A glutamine projects from a loop of the target, a bacterial NADAR domain-containing protein, and the helices and a loop of a 70-residue minibinder gather around it. Its amide can both donate and accept hydrogen bonds, while its carbon stem offers a surface for packing.

Target sequence: MAIYFYSTREEPYGCFSNFSSHGFKVDGKWWPTSEHYFQAQKFAGTEHELVILKAQTPKMAAEFGRDRRRPLRSDWEEVKDEIMLQAVLHKFKTHIALKELLLATGDEEIIEDAPGDYYWGIGRDGSGRNQLGITLMQVRSLLRQSDTDK

Starting binder: DEEEVHEGYAKMSDKDKDLYVSFMKMNERANLKGDFKRVQEIIDSPEFQKLKKKYPKVFSKKFLNSFMEQ

A model of the two together, with the target as the first chain:
């Protein structure tokens, strides 16, 4: 059966949301959520990256990242899937309870039921790409293999 | 609580949003230099205090602590 998630308030899979308060460290910086990390990488190497790092909430981080007055990196569309993969990988490596929960999903399909997002979620009518769900399933596979190689 | 902060920010004019982000940039620059006197000057400035008074939910305890924890 497929696993659906959207709100951070849902149990047990609300923590799969990029808005979940499961932070991680990358290159000496503590990122409060995977959403902060993802949105900030749109402006990597500039002051805007650090502004987003300090956003009070993941929702504000997302709003900062969508603000057209900030100069988006020219290769964003080429790199955004890999950046999301790294964000999710760091998050699930950092929090053992999240890693265990993700591995416990076995081979179930994981779906972000985001009514307003047809790229990362499935959208209102279910036709979206579910790219975040695909990313979570990729991380599940990577973490499973990493445990085997140890 | 987080929804209230975001709703407060979303209601800000573009001019006030730009000023808010400018304060964040100024604080980060001061932090990189270890210039704690400059951080206090930012907080005490009339422009900062006016914006804080106008948008008290956006100038949350968490936000103000991030300035002072330099």
């Amino acid at each position: 059966m497929a696993i659906y998630f959207y709100s951070t308030r849902e149990e047990p899979y609300g923590c799969f949301s990029n808005f979940s308060s499961h932070g991680f460290k990358v290159d000496g910086k503590w990122w409060p959520t995977s959403e902060h990390y993802f949105q900030a990488q749109k402006f990597a190497g500039t002051e805007h990256e650090l502004v987003i790092l300090k956003a009070q909430t993941p929702k504000m981080a997302a709003e900062f990242g969508r603000d057209r007055r900030r100069p988006l990196r020219s290769d964003w569309e080429e790199v955004k899937d890999e950046i999301m993969l790294q964000a999710v990988l760091h998050k699930f490596k950092t929090h053992i309870a999240l890693k265990e929960l993700l591995l416990a999903t076995g081979d179930e399909e994981i779906i972000e039921d985001a009514p307003g997002d047809y790229y990362w979620g499935i959208g209102r009518d279910g036709s979206g790409r579910n790219q975040l769900g695909i990313t979570l399933m990729q991380v599940r596979s990577l973490l499973r293999q990493s445990d085997t190689d140890k | 609580d987080e929804e209230e902060v975001h709703e407060g920010y979303a209601k800000m004019s573009d001019k006030d949003k730009d000023l808010y982000v400018s304060f964040m940039k100024m604080n980060e620059r001061a932090n990189l230099k270890g210039d704690f006197k400059r951080v206090q000057e930012i907080i005490d400035s009339p422009e900062f205090q006016k914006l804080k008074k106008k948008y008290p939910k956006v100038f949350s305890k968490k936000f103000l602590n991030s300035f002072m924890e330099q």

All complexes here are modeled, and the binding outcomes drawn from them are predictions, not measurements.

The glutamine is target Q56. The site also includes nonpolar L50, V51, M60 and F64, along with charged E47, K54, K59, E63 and R69. Each variant is made from, and compared with, the best design so far, called the incumbent. Replacements are always in the binder.

## Variant 1: F63L

Binder F63, in helix 5, rests its ring against target Q56. Replacing it with leucine is predicted to be deleterious. The variant cannot be placed reliably on the target, so its contacts are unknown, but a flat ring may cover the glutamine better than a smaller, branched side chain.

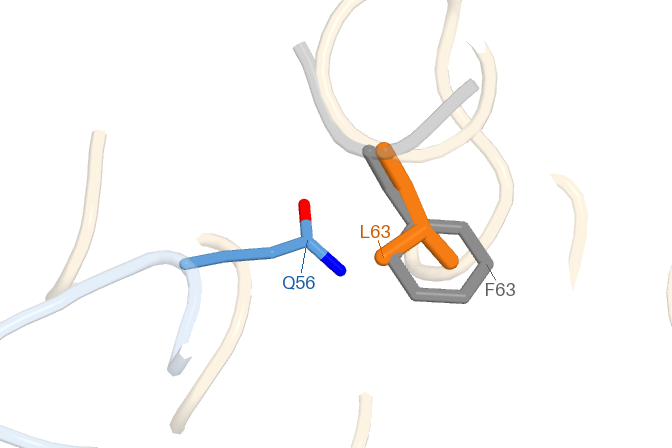
F63L is overlaid on the earlier design's pose beside target Q56, with the old side chain gray, the new one orange and the target blue. Here and below, any dashes link polar atoms that lie close in one sampled model; the discussion ignores those that don't recur across predictions.

## Variant 2: H6D

In helix 1, binder H6 lies against target K59 and M60 and hydrogen-bonds to E63. Aspartate here is expected to enhance affinity greatly, and the variant becomes the incumbent.

D6 hydrogen-bonds to target T57 and sits against T57 and K59, while binder E3 moves its salt bridge from target K59 to R9. A short carboxylate probably suits this spot, where a lysine and the start of a target helix both favor negative charge.

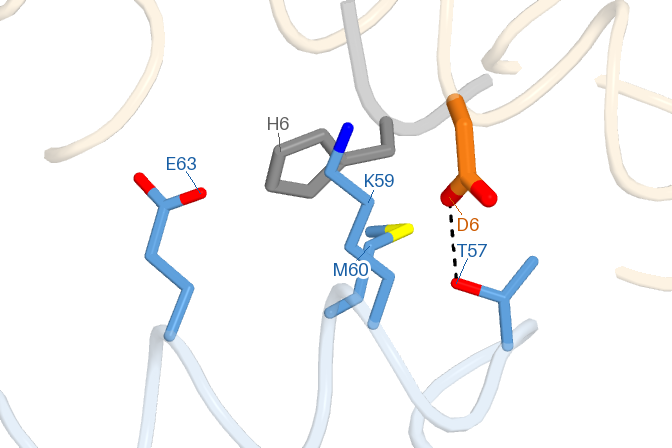
H6D is shown with target T57, K59, M60 and E63.

## Variant 3: S60T

Binder S60 hydrogen-bonds to target Q56 from a loop. Threonine keeps the hydroxyl and adds a methyl group, a replacement computed to be strongly unfavorable.

T60 only grazes Q56, and binder Y9 loses contact with target E63, although binder E28 and L32 gain packing against target K54 and L50, respectively. The branch may crowd the loop or turn the hydroxyl away.

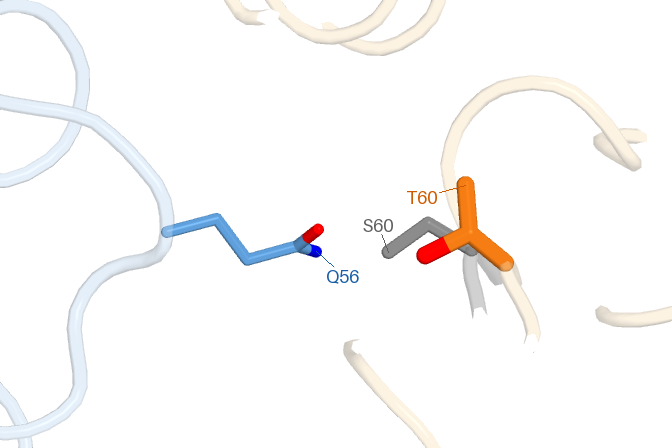
S60T appears beside target Q56.

## Variant 4: V21T, M26E and E28I

These replacements lie in helix 2. Binder V21 touches target F64, M26 has no lasting target contact, and E28 meets target L50 and forms a salt bridge with K54. The combination is predicted to be beneficial and is carried forward.

I28 lies across target L50, V51 and K54. Binder T21 just brushes target V51, F64 and R70, and E26 stays off the interface. Nonpolar packing at position 28 plausibly outweighs an exposed salt bridge, though no replacement is tested separately.

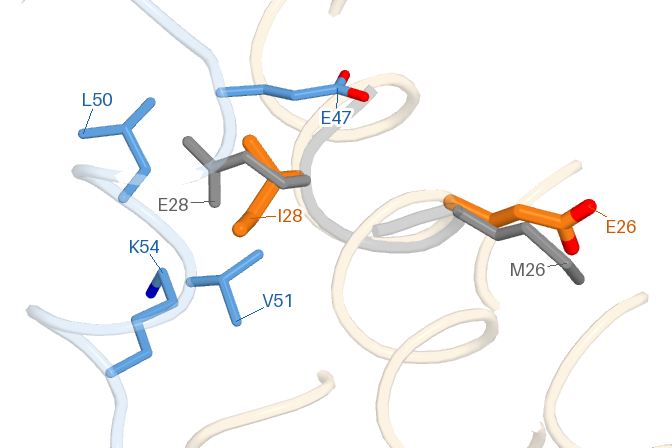
E28I and M26E are drawn with target E47, L50, V51 and K54.

## Variant 5: V5L, Y9F and D18A

In helix 1, binder V5 contacts target Q56 and T57, and Y9 covers target M60, E63 and F64. In helix 2, D18 pairs with target R69. Changing all three is expected to reduce affinity sharply.

No dependable binding arrangement emerges. Added bulk at position 5, the missing tyrosine hydroxyl or the loss of a charged partner for R69 could each contribute.

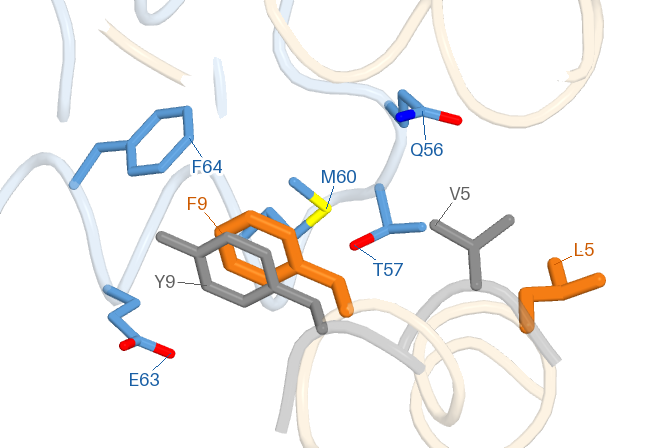
V5L and Y9F are overlaid on the earlier design's pose, with target Q56, T57, M60, E63 and F64.

## Variant 6: K25L and N27M

Binder K25 leans on target E47 and V51, while N27, also in helix 2, has no regular partner on the target. The pair of replacements is computed to be favorable and joins the incumbent.

L25 keeps the same neighbors, and M27 makes no persistent target contact. Elsewhere, binder R29 and L32 settle against target E47 and L50, and binder S66 gains a backbone hydrogen bond with target K54. Removing a long, charged side chain beside V51 may help the helix seat, or M27 may act indirectly.

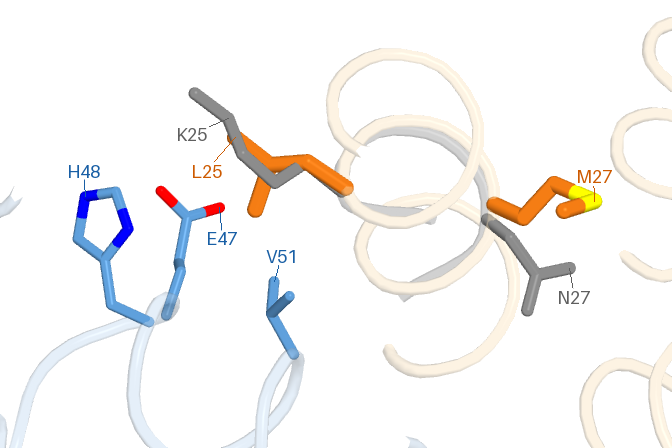
K25L and N27M are shown with target E47, H48 and V51.

## Variant 7: R29K and V58L

Binder R29, in helix 2, forms a salt bridge with target E47, and loop residue V58 makes a backbone hydrogen bond with target Q56. These conservative replacements are predicted to be neutral, so the incumbent stands.

K29 still touches E47 but loses the salt bridge. L58 retains the backbone bond and also reaches target M60. The changes may offset each other, or both may matter little.

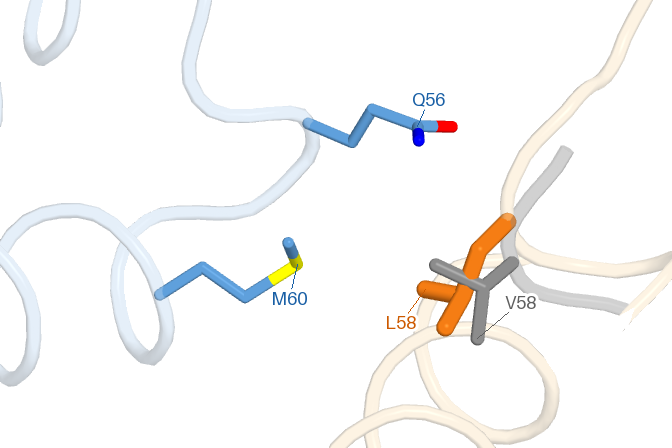
V58L appears with target Q56 and M60.

## Variant 8: L25Y

Tyrosine replaces the binder leucine that sits against target E47 and V51. This is expected to reduce affinity, and leucine stays.

Y25 hydrogen-bonds to target H48 and contacts V51, F64 and R70, and binder S22 gains a hydrogen bond to target R69. However, binder Y9 leaves F64, K17 loses its salt bridge to target E63, and Y20 loses its hydrogen bond to target Q56. Accommodating the large ring apparently costs more than the new contacts return.

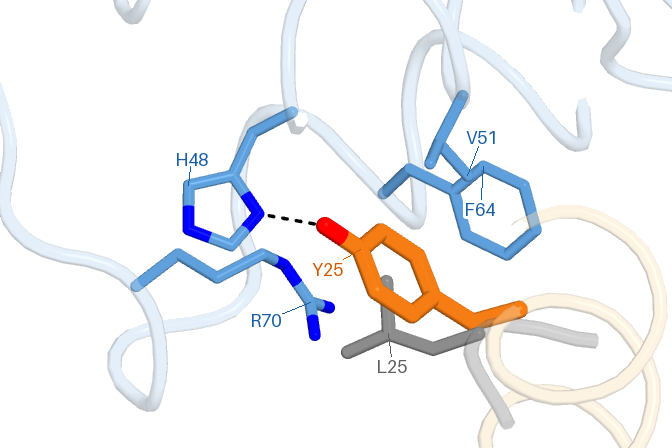
L25Y is shown with target H48, V51, F64 and R70, the old binder overlaid on the new pose.

## Variant 9: E2L

Near the start of helix 1, binder E2 touches target T57. Leucine is expected to leave affinity essentially unchanged and is not adopted. L2 makes the same contact, suggesting that charge matters little here.

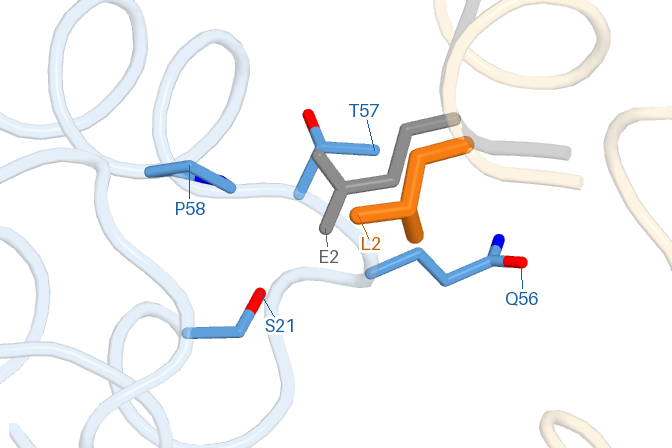
E2L is drawn with target S21, Q56, T57 and P58.

## Variant 10: E2H, V58I and F67N

Binder E2 meets target T57, V58 has its backbone bond with target Q56, and F67 in helix 5 lies against target K54. Together the replacements are computed to be unfavorable.

H2 and I58 preserve their contacts, but N67 scarcely reaches K54, and the salt bridge from binder K17 to target E63 disappears. Losing a ring that can cover the lysine's carbon chain is a plausible cause, although it is not isolated.

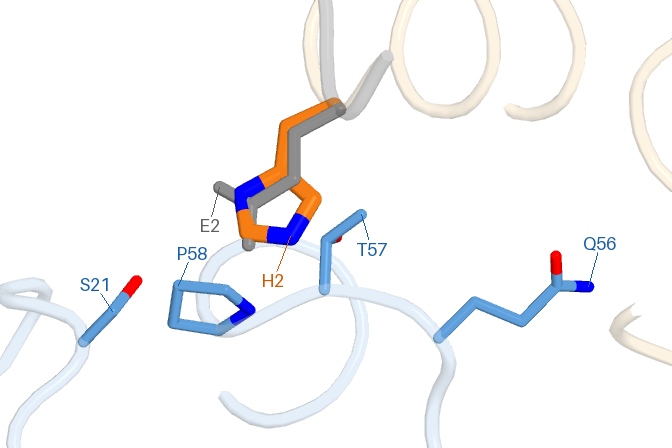
E2H is shown near target S21, Q56, T57 and P58.

## Variant 11: D6E, Y9Q and S60A

In the incumbent, binder D6 hydrogen-bonds to target T57 and touches K59, Y9 covers target M60 and F64, and S60 now only skims target Q56. This set is predicted to be highly deleterious.

The binder shifts. E6 hardly meets K59, Q9 has no stable target contact, and A60 remains marginal at Q56. Binder E2 and V5 lose their packing, while M12 and D14 pick up target F64 and R69, respectively. Helix 1 probably loses its anchorage when the acid lengthens and the ring is removed.

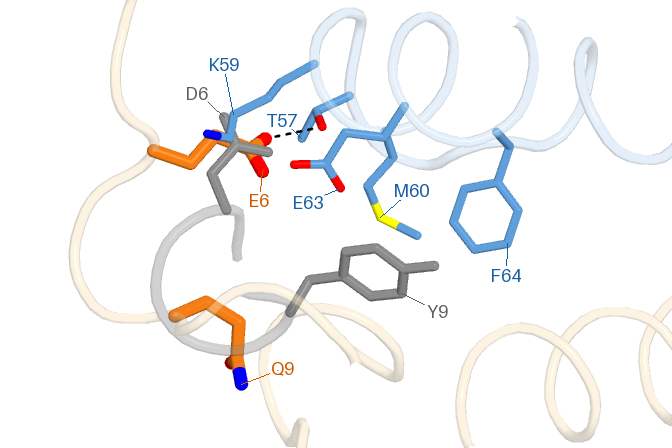
D6E and Y9Q appear with target T57, K59, M60, E63 and F64.

## Variant 12: E2D

This replacement shortens the binder glutamate beside target T57 while keeping its charge. It is predicted to be neutral, and E2 remains. D2 also touches T57, consistent with a contact that asks little of side-chain length.

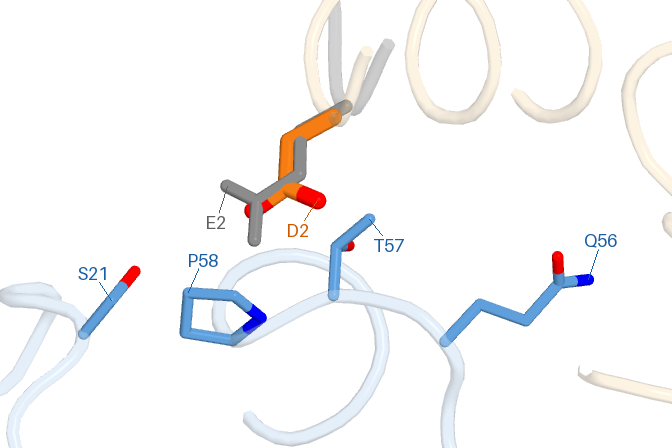
E2D is pictured with target S21, Q56, T57 and P58.

## Variant 13: L25R, R29K and F63T

Binder L25 contacts target E47 and V51, R29 pairs with E47, and F63 rests on target Q56. The variant is computed to be very unfavorable.

R25 takes over the salt bridge to E47 and touches target H48, leaving V51, while K29 nearly loses E47. T63 still meets Q56, and binder S60 regains its hydrogen bond there. These polar gains may be poor compensation for less nonpolar cover at V51 and Q56.

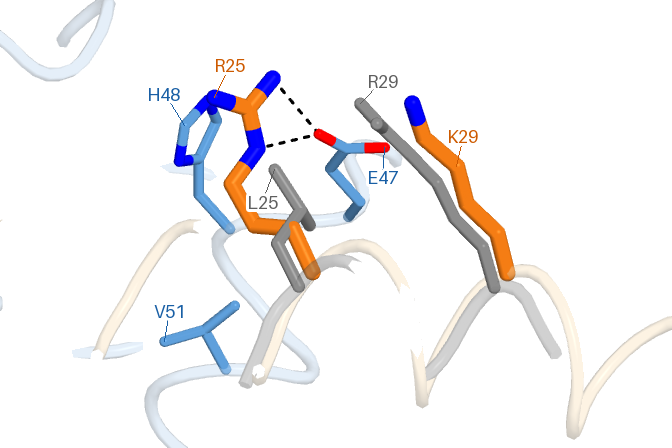
L25R and R29K are drawn with target E47, H48 and V51.

## Variant 14: D18P and Y20E

In helix 2, binder D18 forms a salt bridge with target R69, while Y20 hydrogen-bonds to target Q56 and covers M60 and F64. Replacing both is expected to reduce affinity substantially.

P18 touches R69 without pairing charges, and E20 makes only glancing contact with F64. Binder K17 loses its bridge to target E63, and T21 trades F64 for a hydrogen bond to target R70. Proline may distort the helix, and glutamate probably suits the nonpolar patch poorly.

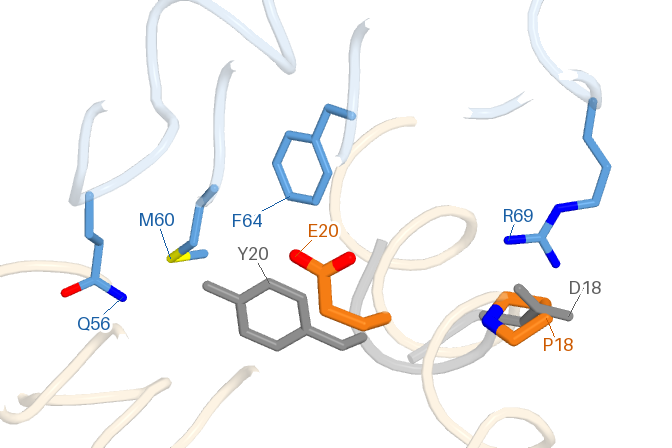
Y20E and D18P are shown with target Q56, M60, F64 and R69.

## Variant 15: D6F, F63L and S66P

Binder D6 engages target T57 and K59. In helix 5, F63 contacts target Q56, and S66 has a backbone hydrogen bond with target K54. The combined replacements are predicted to be deleterious.

F6 lies against target K59, M60 and E63, with no bond to T57. L63 retains Q56, but P66 loses the bond to K54. Binder V5 moves from T57 to M60 and D14 gains target R69, while K17 and Y20 lose their polar links to E63 and Q56. The added packing seems not to repay the lost polar bonds, though no single replacement can be blamed.

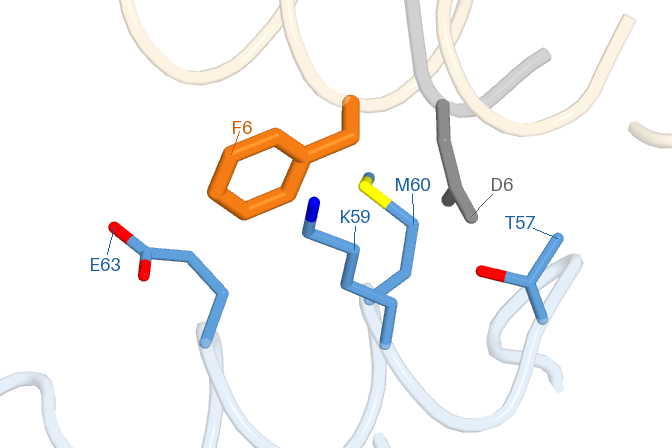
D6F appears with target T57, K59, M60 and E63.

## Variant 16: L25A

Alanine trims binder L25, which contacts target E47 and V51, to a methyl group. The effect is computed to be negligible, and the incumbent is kept.

A25 only just reaches either residue, so leucine's packing appears dispensable. The earlier gain with K25L and N27M may therefore owe more to removing lysine, or to M27.

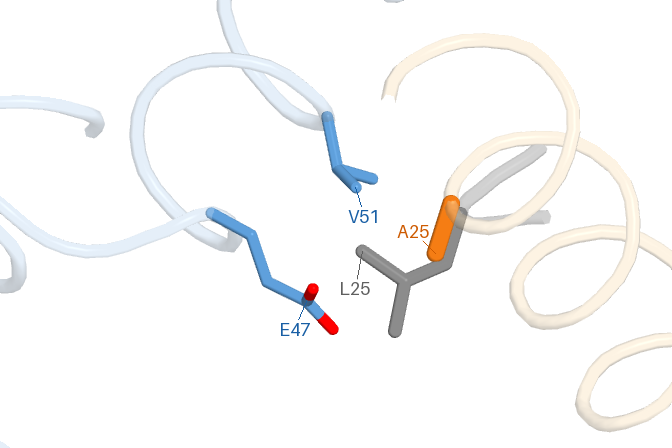
L25A is shown beside target E47 and V51.

## The resulting design

The best design overall carries H6D, V21T, K25L, M26E, N27M and E28I. Its interface is modeled with confidence, and together these replacements are expected to enhance affinity greatly over the start.

Final binder: DEEEVDEGYAKMSDKDKDLYTSFMLEMIRANLKGDFKRVQEIIDSPEFQKLKKKYPKVFSKKFLNSFMEQ

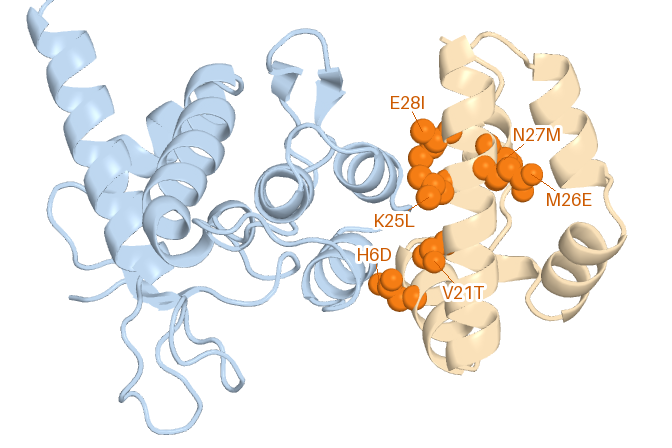
The whole final complex shows the target in pale blue and the binder in pale orange, with side chains that differ from the start as orange spheres.

The predictions most clearly favor a short acid, aspartate, at binder position 6, facing target T57 and K59. Around target Q56, they prefer serine to threonine at binder position 60 and phenylalanine to leucine at 63. Each of these preferences rests on a single replacement.

With less certainty, combined replacements favor binder Y9 and Y20 over target M60 and F64, a nonpolar I28 against target L50, V51 and K54, and an aromatic F67 beside K54. Binder K17, D18 and R29 supply opposite charges to target E63, R69 and E47, although the last pairing may be expendable.

Binder position 2 tolerates either acid or leucine, and position 25 accepts leucine or alanine. The predictions disfavor tyrosine at 25 and, more tentatively, a long positive side chain there, proline in the contacting helices, and the loss of the aromatic rings that cover this site.